# Recognition of an IS3/IS911 transposase by an antibody Fv

The target was an IS3/IS911 family transposase from Alphaproteobacteria, or possibly a single domain of that protein.

Target sequence: MGKANFTEDFKRDAVVQITERGYPVAEVAARLGISKYSLYEWRKRYGKPAAVARDDDQAAEVRRLKRELQRVTEERDILKKAAAYFAKDAK

The binder was an antibody Fv with these starting sequences: VH: EVQLVQSGAEVKKPGSSVKVSCKASGGTSNNYEVSWVRQAPGQGLEWMGGIGMLAGATNYAQKFQGRVTITADESTSTAYMELSSLRSEDTAVYYCARLDTRGPYYYSSWGQGTLVTVSS VL: NFMLTQPHSVSESPGKTVTISCTRSSGSIGSYLLYWYQQRPGSAPTTVIYRYDERPSGVPDRFSGSIDSSSNSASLTISGLKTEDEADYYCQSDDDVAEPDVFGGGTKLTVL

Backbone model:
Amino acid sequence: MGKANFTEDFKRDAVVQITERGYPVAEVAARLGISKYSLYEWRKRYGKPAAVARDDDQAAEVRRLKRELQRVTEERDILKKAAAYFAKDAK
Amino acid sequence: EVQLVQSGAEVKKPGSSVKVSCKASGGTSNNYEVSWVRQAPGQGLEWMGGIGMLAGATNYAQKFQGRVTITADESTSTAYMELSSLRSEDTAVYYCARLDTRGPYYYSSWGQGTLVTVSS
Amino acid sequence: NFMLTQPHSVSESPGKTVTISCTRSSGSIGSYLLYWYQQRPGSAPTTVIYRYDERPSGVPDRFSGSIDSSSNSASLTISGLKTEDEADYYCQSDDDVAEPDVFGGGTKLTVL
Repeated sequence: MGKANFTEDFKRDAVVQITERGYPVAEVAARLGISKYSLYEWRKRYGKPAAVARDDDQAAEVRRLKRELQRVTEERDILKKAAAYFAKDAK
Repeated sequence: EVQLVQSGAEVKKPGSSVKVSCKASGGTSNNYEVSWVRQAPGQGLEWMGGIGMLAGATNYAQKFQGRVTITADESTSTAYMELSSLRSEDTAVYYCARLDTRGPYYYSSWGQGTLVTVSS
Repeated sequence: NFMLTQPHSVSESPGKTVTISCTRSSGSIGSYLLYWYQQRPGSAPTTVIYRYDERPSGVPDRFSGSIDSSSNSASLTISGLKTEDEADYYCQSDDDVAEPDVFGGGTKLTVL
């Protein structure tokens, strides 16, 4: 672990992009500017299988859609954390 | 641009180990991945494993689990691949490839290859 | 795990167009990033397509990539073939879990 100390919140947010949003690991790695091997490690530590069809009905889909509305804020926050982190490294 | 220089060719006996180095020059960051890919004579490319140079996280192809170890020395910008319990079918050219994680995210540099010959 | 299947060889005349296929055995072709590499005899591979259809700087625009969900395949298309395009071509992808960098078997392109 070099000088790249990621916060637990950043790691969890990154893993959410994979396990809940369904983005490919390599795409998330590219957007965040981190190694896909780090994401594999974090997925093991923080990831859960997506809760597929806990209620496999329209009510579950409505809950998912409402959380999509909240997604913009969550994505914004993770991208802000990544930008702040790599601003320190870009010197 | 970034250049990867690998260690020289090796002749090894069955049952021994080989350690190939891959030194990067011309880069400005340690935020990249190195993958190791081999090619037996007349055969295709075969991924062996990779390492993130910044944090040292690794992943290995299932075929090589237990025989391959990939390490990095961040201070010298050098990655290493060690393959143990060598057999004649491990005769191949071993390449390293670098992917900058803060770029367009593809292997932009490949080493020149290291021929490892396993013979009795 | 999964496999990427390519034709063993293709050939075409200079100035013509060739397409090299890469079929994924499981998982959707569009769900995992896909790359194409060129390897000339005696040389290390180089990347000619990344992220399905993007070209690295310096790769001519006569190289293009595409995917087709109905056949679960990717294609490398080379137009205006030149004798210097004679090489082996490999596709590569992953499944995010077991095999993060699987190569196809390779396709030998002969320019006649």

The site lay mainly on the helices and loops from target Y23 to R43, with additions from near both ends of the chain. It offered a mixture of small, aromatic and charged side chains. Binder residues are marked VH or VL, and numbering runs sequentially along each chain, without an antibody numbering scheme.

Each round altered the working design, the best one found up to then, beginning with an Fv that had no reliable placement on the target. All structures and effects were computed predictions, and none was confirmed by experiment.

## 1. VH R102F

VH R102F, in CDR-H3, was predicted to leave binding about the same. Exchanging a positive charge for an aromatic ring left the placement of the Fv uncertain, so no contacts could be assigned. The change was not kept.

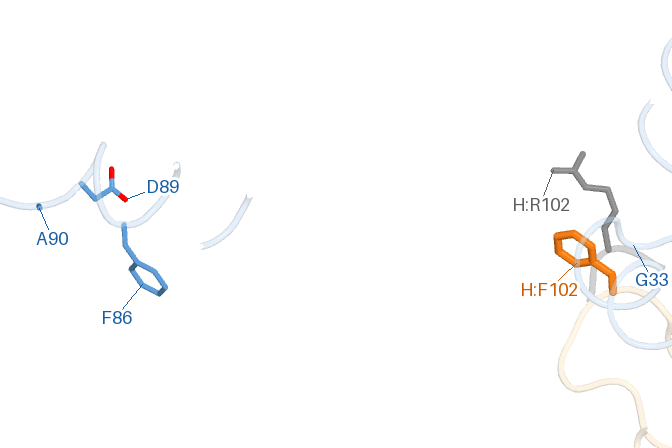
VH R102F is shown with target G33, F86, D89 and A90, with the old side chain gray, the new one orange and the target residues blue. Dashes in these pictures mark polar contacts in a single prediction; a bond that most other predictions lack is treated as absent in the text.

## 2. VH G52M, VH R102E and VL D101S

Together, VH G52M, VH R102E and VL D101S were predicted to impair binding. They added bulk to CDR-H2, reversed a charge in CDR-H3 and removed one from CDR-L3. Neither design docked reliably enough to reveal a cause, and the starting Fv remained the working design.

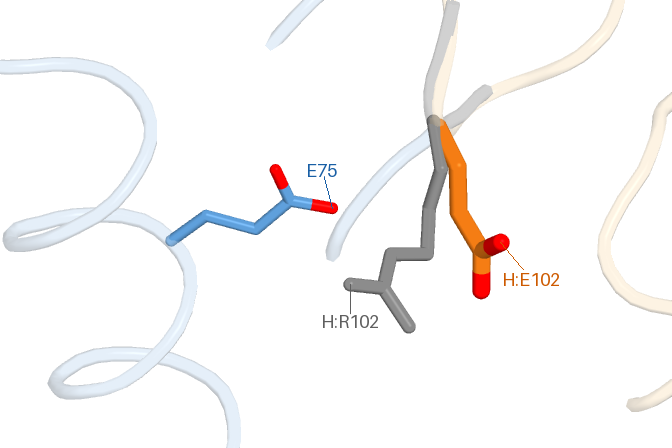
VH R102E is shown with target E75, with the old binder laid onto the new pose.

## 3. VH A55E, VH R102F and VL L33Y

The combination of VH A55E, VH R102F and VL L33Y was predicted to stabilize the complex, and it became the working design. The Fv now took up a defined position. In CDR-H2, VH E55 lay against target F6 and W42 and formed hydrogen bonds to target S38 and W42, which an alanine side chain cannot do. In CDR-L1, VL Y33 rested on target A26 and E27, while VH F102 only grazed target G33. The contacts suggested that the glutamate and tyrosine mattered most, but this round did not separate the changes.

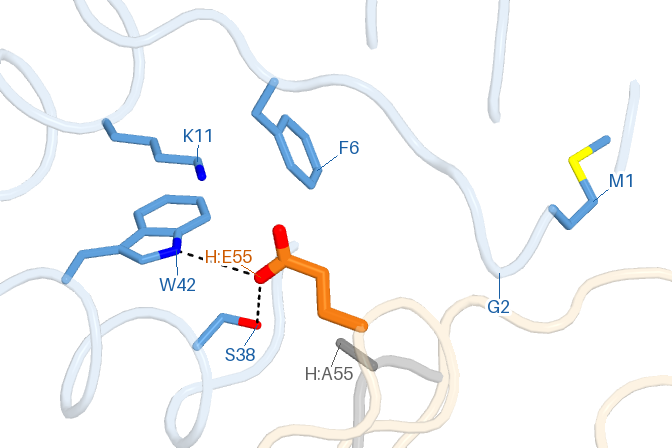
VH A55E is shown among target residues including F6, K11, S38 and W42.

## 4. VL D96L

VL D96L was predicted to be harmful and was discarded. This CDR-L3 aspartate had nestled against target P24 and V25, hydrogen-bonding to the V25 backbone and, through its own backbone, to target R43. With leucine, the Fv could no longer be placed reliably. A hydrocarbon side chain cannot accept a hydrogen bond, which may have contributed.

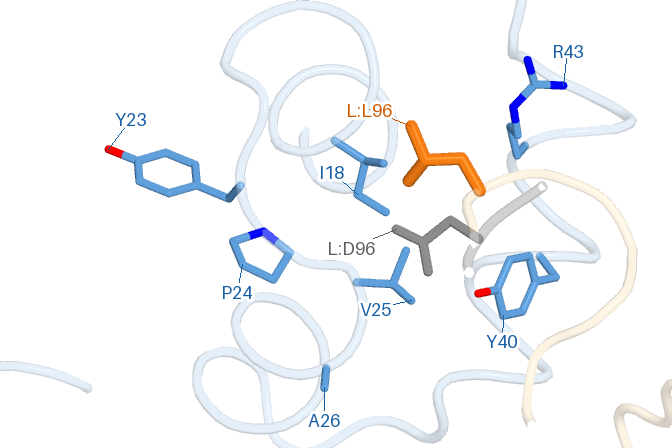
VL D96L is shown with target residues including P24, V25 and R43.

## 5. VH E33A, VH T101Y and VL D95P

VH E33A, VH T101Y and VL D95P were jointly predicted to destabilize the complex, and none was kept. VH E33, in CDR-H1, had hydrogen-bonded to target S35 and the backbone of target K36. VH T101, in CDR-H3, had lain along target G33 to S35 and bonded to the G33 backbone, whereas VL D95 had merely brushed target Y40. The variant had no dependable binding mode. Lost hydrogen bonds, a bulky ring or a proline-constrained CDR-L3 could each have been responsible.

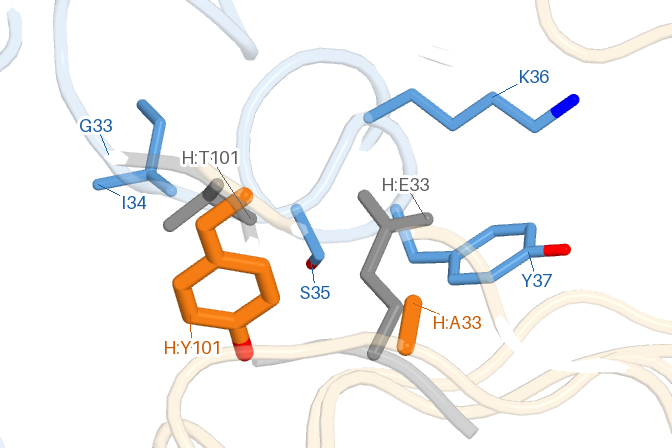
VH T101Y and VH E33A are shown with target G33 through Y37.

## 6. VH Y105H

VH Y105H was predicted to be harmless but brought no clear gain. The CDR-H3 tyrosine had covered target A26, A29 and A30, and the smaller histidine reached only A30. Full coverage of this alanine patch therefore seemed dispensable at this stage. The working design kept its tyrosine.

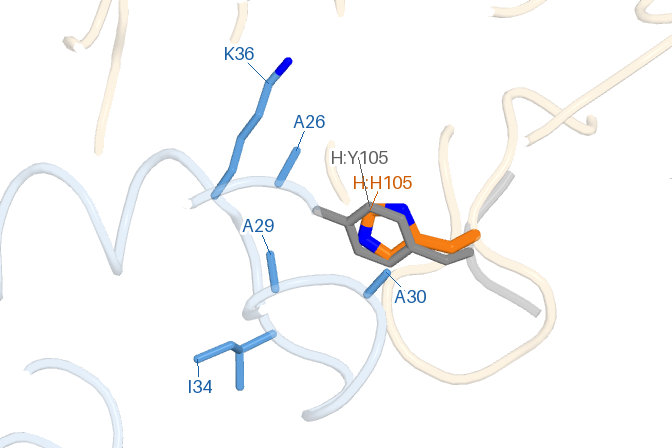
VH Y105H is shown with target residues including A26, A29 and A30.

## 7. VH E33Y

VH E33Y was predicted to impair binding severely and was rejected. Besides forming its hydrogen bonds, the glutamate had fitted against target S35 and Y37. With tyrosine, the docking became uncertain. A large neutral ring probably could not reproduce the way the carboxylate met the target's hydroxyl and backbone groups.

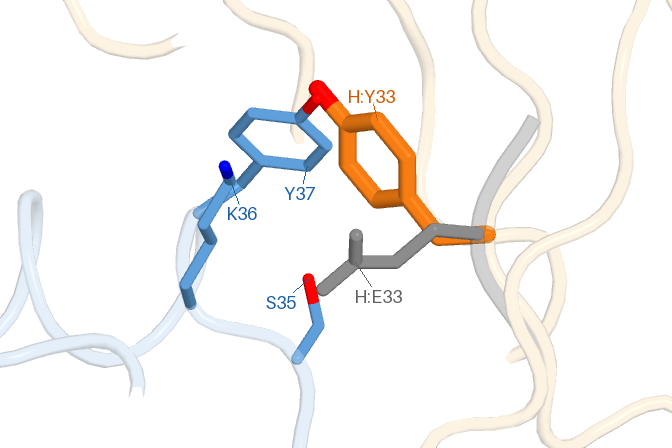
VH E33Y is shown with target S35, K36 and Y37, with the variant laid onto the earlier design's pose.

## 8. VH T28H, VH L54M and VL Y33H

As a set, VH T28H, VH L54M and VL Y33H were predicted to be harmful. VH position 28, in CDR-H1, made no lasting contact in either form. In CDR-H2, VH M54 kept the leucine's contact with target A4 and added target F6. VL H33 stayed on target A26 and E27 and gained a hydrogen bond to E27, which also formed a salt bridge with VL R51. These apparent gains did not explain the outcome, and the set was dropped.

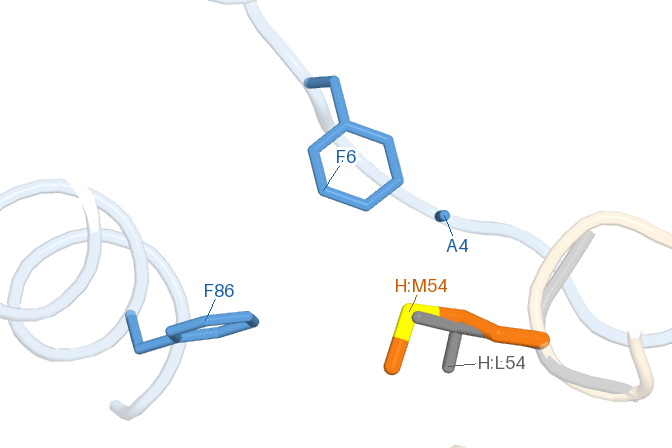
VH L54M is shown with target A4, F6 and F86, with the old binder superimposed on the new pose.

## 9. VL D96N

VL D96N was predicted to destabilize the complex. Asparagine preserved the aspartate's contacts, reached target I18 and bonded to the backbone of target Y23. Nearby, VL D95 gained a backbone hydrogen bond to target Y40, and VL P100 met target K36 and Y37. The contacts offered no reason for the decline. Since both neutral replacements fared worse, the negative charge may have mattered, and the aspartate stayed.

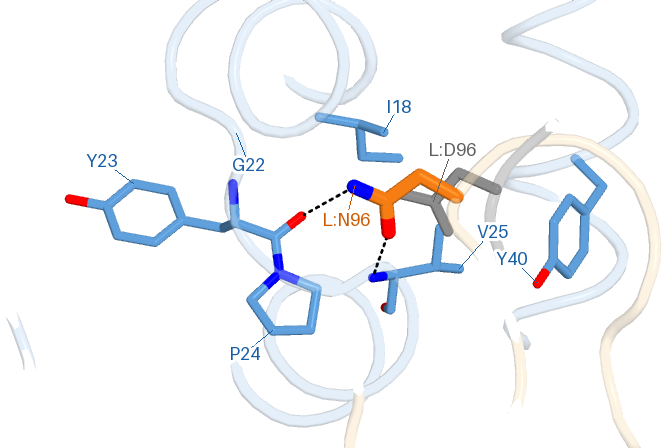
VL D96N is shown with target residues including I18, Y23, P24 and V25, with the old binder laid onto the new pose.

## 10. VH M53I, VH E55D and VH T58A

The CDR-H2 changes VH M53I, VH E55D and VH T58A were together predicted to impair binding and were not adopted. VH M53 had made no persistent contact, and VH T58 had only skimmed target Y37. The variant lacked a trustworthy placement. The shorter acid at VH position 55 may have fallen short of target S38 and W42, although that change was not isolated.

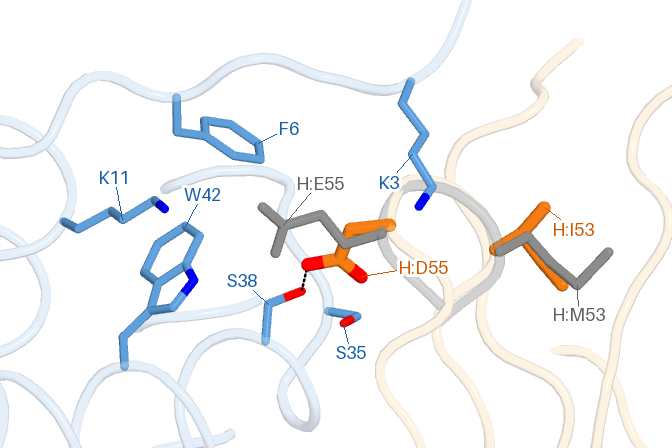
VH E55D and VH M53I are shown with target residues including F6, K11, S38 and W42.

## 11. VH M53I

On its own, VH M53I was predicted to improve binding, and it entered the working design. Neither side chain touched the target consistently, but nearby VH E55 gained a salt bridge with target K11. The branched isoleucine may have acted indirectly, by adjusting the shape of CDR-H2. The result also suggested that the previous round's loss involved one or both of its other changes.

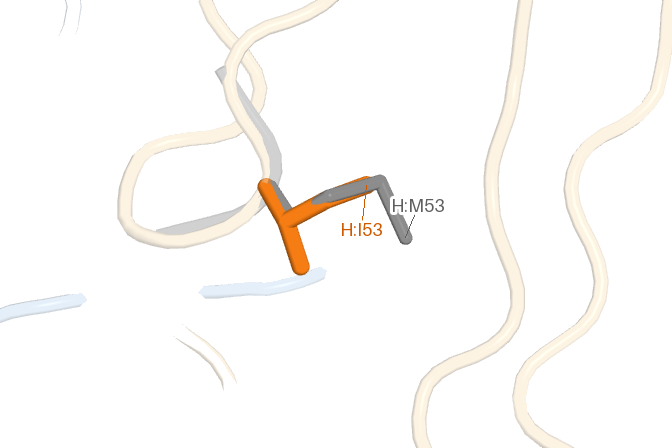
VH M53I is shown with no target residue close enough to be drawn.

## 12. VH T101P

VH T101P was predicted to be harmful, so threonine remained. Proline still lay against target G33 and I34 but lost the hydrogen bond to the G33 backbone. It made no new contact in exchange, and its ring may also have restricted CDR-H3 unfavorably.

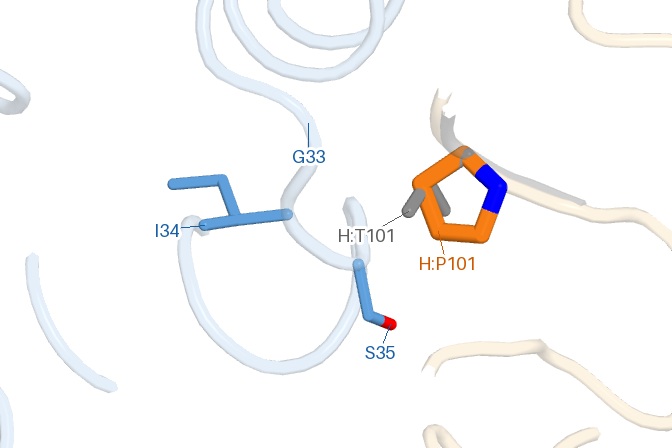
VH T101P is shown with target G33, I34 and S35, with the old binder superimposed on the new pose.

## 13. VH T101L

VH T101L was predicted to stabilize the complex greatly and was carried forward. Leucine also gave up the hydrogen bond, but it extended the packing from target G33 and I34 to S35. Elsewhere, VH L54 exchanged target F6 for F86, and VH Y105 gained contact with target A26. The hydrogen bond was evidently replaceable, probably because a larger, flexible aliphatic side chain fitted this target loop better than threonine or proline did.

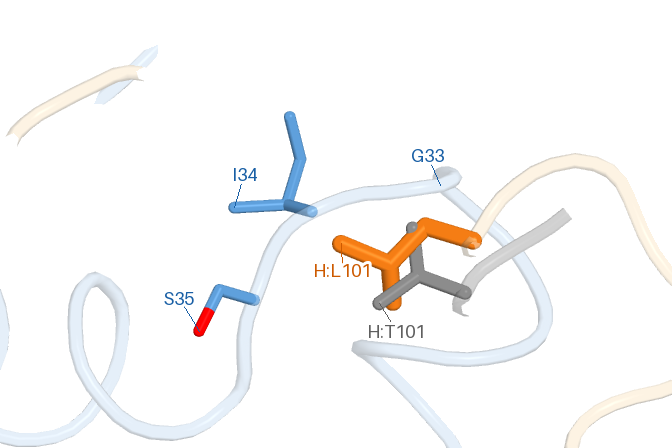
VH T101L is shown with target G33, I34 and S35.

## 14. VH L54E, VH T58W and VH Y105M

Combining VH L54E, VH T58W and VH Y105M was predicted to be very harmful, and the working design stood. VH L54 had contacted target A4 and F86 and shared a backbone-to-backbone hydrogen bond with A4, whereas glutamate touched only target F6. VH W58 made just glancing contact with target Y37, and VH M105 held target A29 and A30 but lost A26. A charge placed among nonpolar residues was a plausible cause, though the other changes could have contributed.

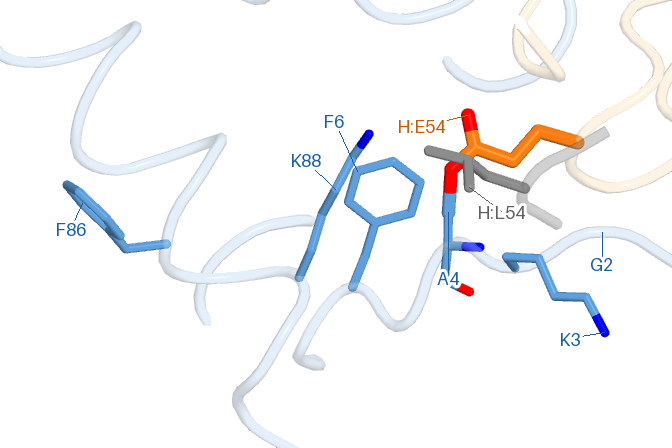
VH L54E is shown with target residues including A4, F6 and F86.

## 15. VL Y33L

VL Y33L, a return to the starting residue, was predicted to impair binding. Leucine touched target A26 but no longer E27, and the backbone hydrogen bond between VH L54 and target A4 disappeared as well. The reversal indicated that tyrosine contributed in its own right, perhaps because its long, flat side chain spanned more of the helix surface. It was retained.

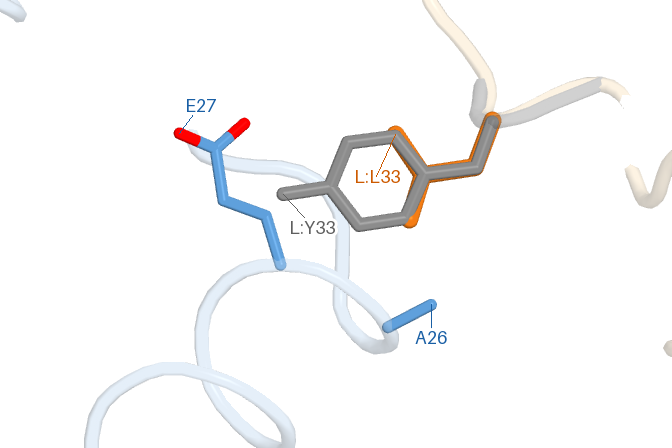
VL Y33L is shown with target A26 and E27, with the old binder laid onto the new pose.

## 16. VH G50M, VL Y33F and VL D94L

VH G50M, VL Y33F and VL D94L together were predicted to destabilize the complex greatly and were set aside. VH G50, in CDR-H2, had been in faint contact with target Y37, and VL D94, in CDR-L3, had formed a salt bridge with target K36. No reliable arrangement emerged for the variant. The added bulk and lost charge were both suspects, and a role for the missing tyrosine hydroxyl could not be excluded.

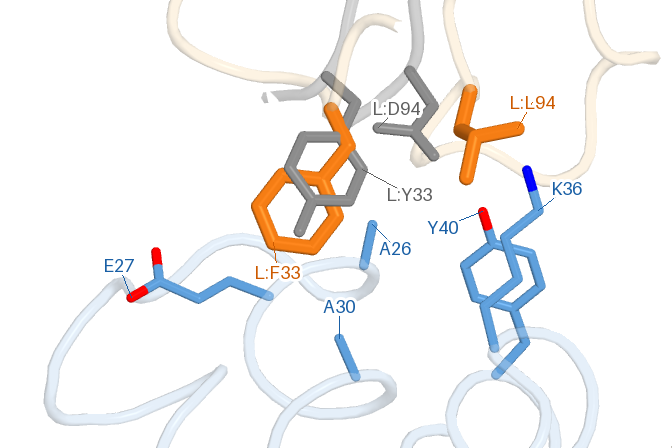
VL Y33F and VL D94L are shown with target residues including A26, E27 and K36.

## 17. VH G50L

VH G50L was predicted to be very harmful, and glycine was kept. Where glycine had lightly met target Y37, leucine left the Fv without a settled position. The absence of a side chain probably made room for the target's ring or preserved the local antibody structure. Even a residue with little contact could thus be hard to replace.

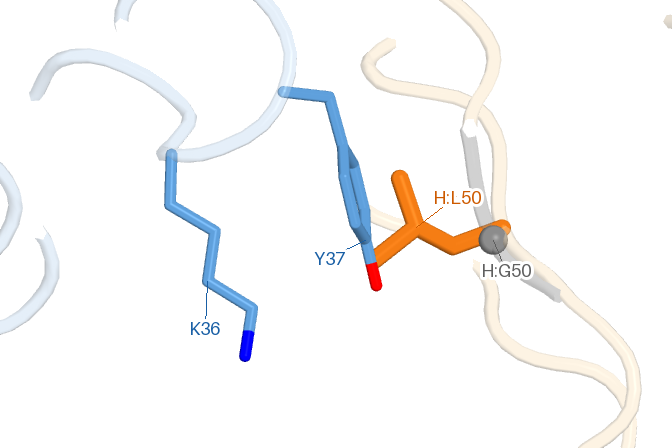
VH G50L is shown with target K36 and Y37, with the variant laid onto the earlier design's pose.

## 18. VH E33Y

VH E33Y, repeated on the newer working design, was again predicted to impair binding severely and was rejected. Tyrosine lay against target S35 and Y37 without the glutamate's hydrogen bonds, and the Fv shifted. VH Y105 gained hydrogen bonds to the backbone of target I34 and K36, and VH Y107 bonded to target Y37. However, VH E55 lost its salt bridge with target K11 and its hold on target W42. The new bonds apparently could not compensate for disturbing both glutamate sites.

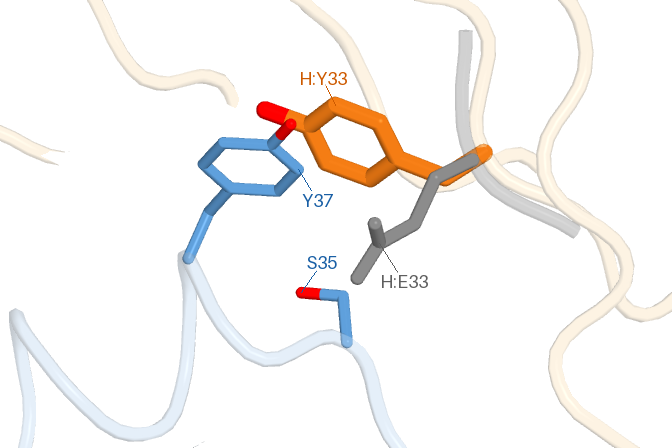
VH E33Y is shown with target S35 and Y37, with the old binder superimposed on the new pose.

## The final design and what the predictions favored

The best design was the one reached in round 13, carrying VH M53I, VH A55E, VH T101L, VH R102F and VL L33Y. It was predicted to bind far better than the starting Fv, with moderate confidence in the modelled interface.

Final sequences: VH: EVQLVQSGAEVKKPGSSVKVSCKASGGTSNNYEVSWVRQAPGQGLEWMGGIGILEGATNYAQKFQGRVTITADESTSTAYMELSSLRSEDTAVYYCARLDLFGPYYYSSWGQGTLVTVSS VL: NFMLTQPHSVSESPGKTVTISCTRSSGSIGSYYLYWYQQRPGSAPTTVIYRYDERPSGVPDRFSGSIDSSSNSASLTISGLKTEDEADYYCQSDDDVAEPDVFGGGTKLTVL

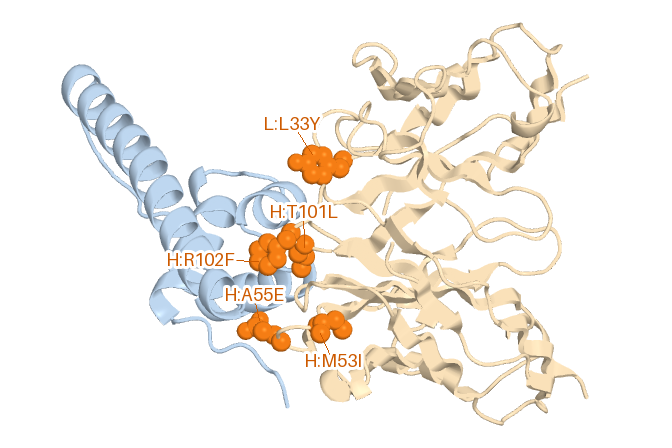
The whole final complex is shown with the target pale blue, the binder pale orange and the side chains that differ from the start as orange spheres.

The predictions favored acidic side chains facing the target's basic residues and hydrogen-bond donors. VH E33 engaged target S35 and the K36 backbone, while VH E55 reached target K11, S38 and W42. In CDR-L3, VL D96 bonded to the backbone of target V25, VL D94 and VL D101 paired with target K36, and VL E99 paired with target R43. Among these acids, only VH E33 and VL D96 were tested by single changes.

Around those polar contacts, the predictions favored leucine at VH 101 against target G33 to S35, tyrosine at VL 33 over target A26 and E27, and isoleucine at VH 53 in a supporting role. VH Y105 covered the alanine patch, where histidine was tolerated. VH L54 and VH F102 met target F86, although no separate benefit was shown for VH F102. Target Y37 lay against VH E33, VH W47, VH A57 and VH N59 and hydrogen-bonded to VH S35, with glycine favored nearby at VH 50.

The changes to avoid, by these predictions, were bulk at VH 50, tyrosine at VH 33, proline at VH 101, leucine at VL 33 and neutral replacements for VL D96. Combined changes also cast doubt on a charge at VH 54, a shorter acid at VH 55 and the loss of VL D94. Overall, the predictions favored well-placed carboxylates beside closely fitting nonpolar side chains, and added contacts alone did not ensure a better design.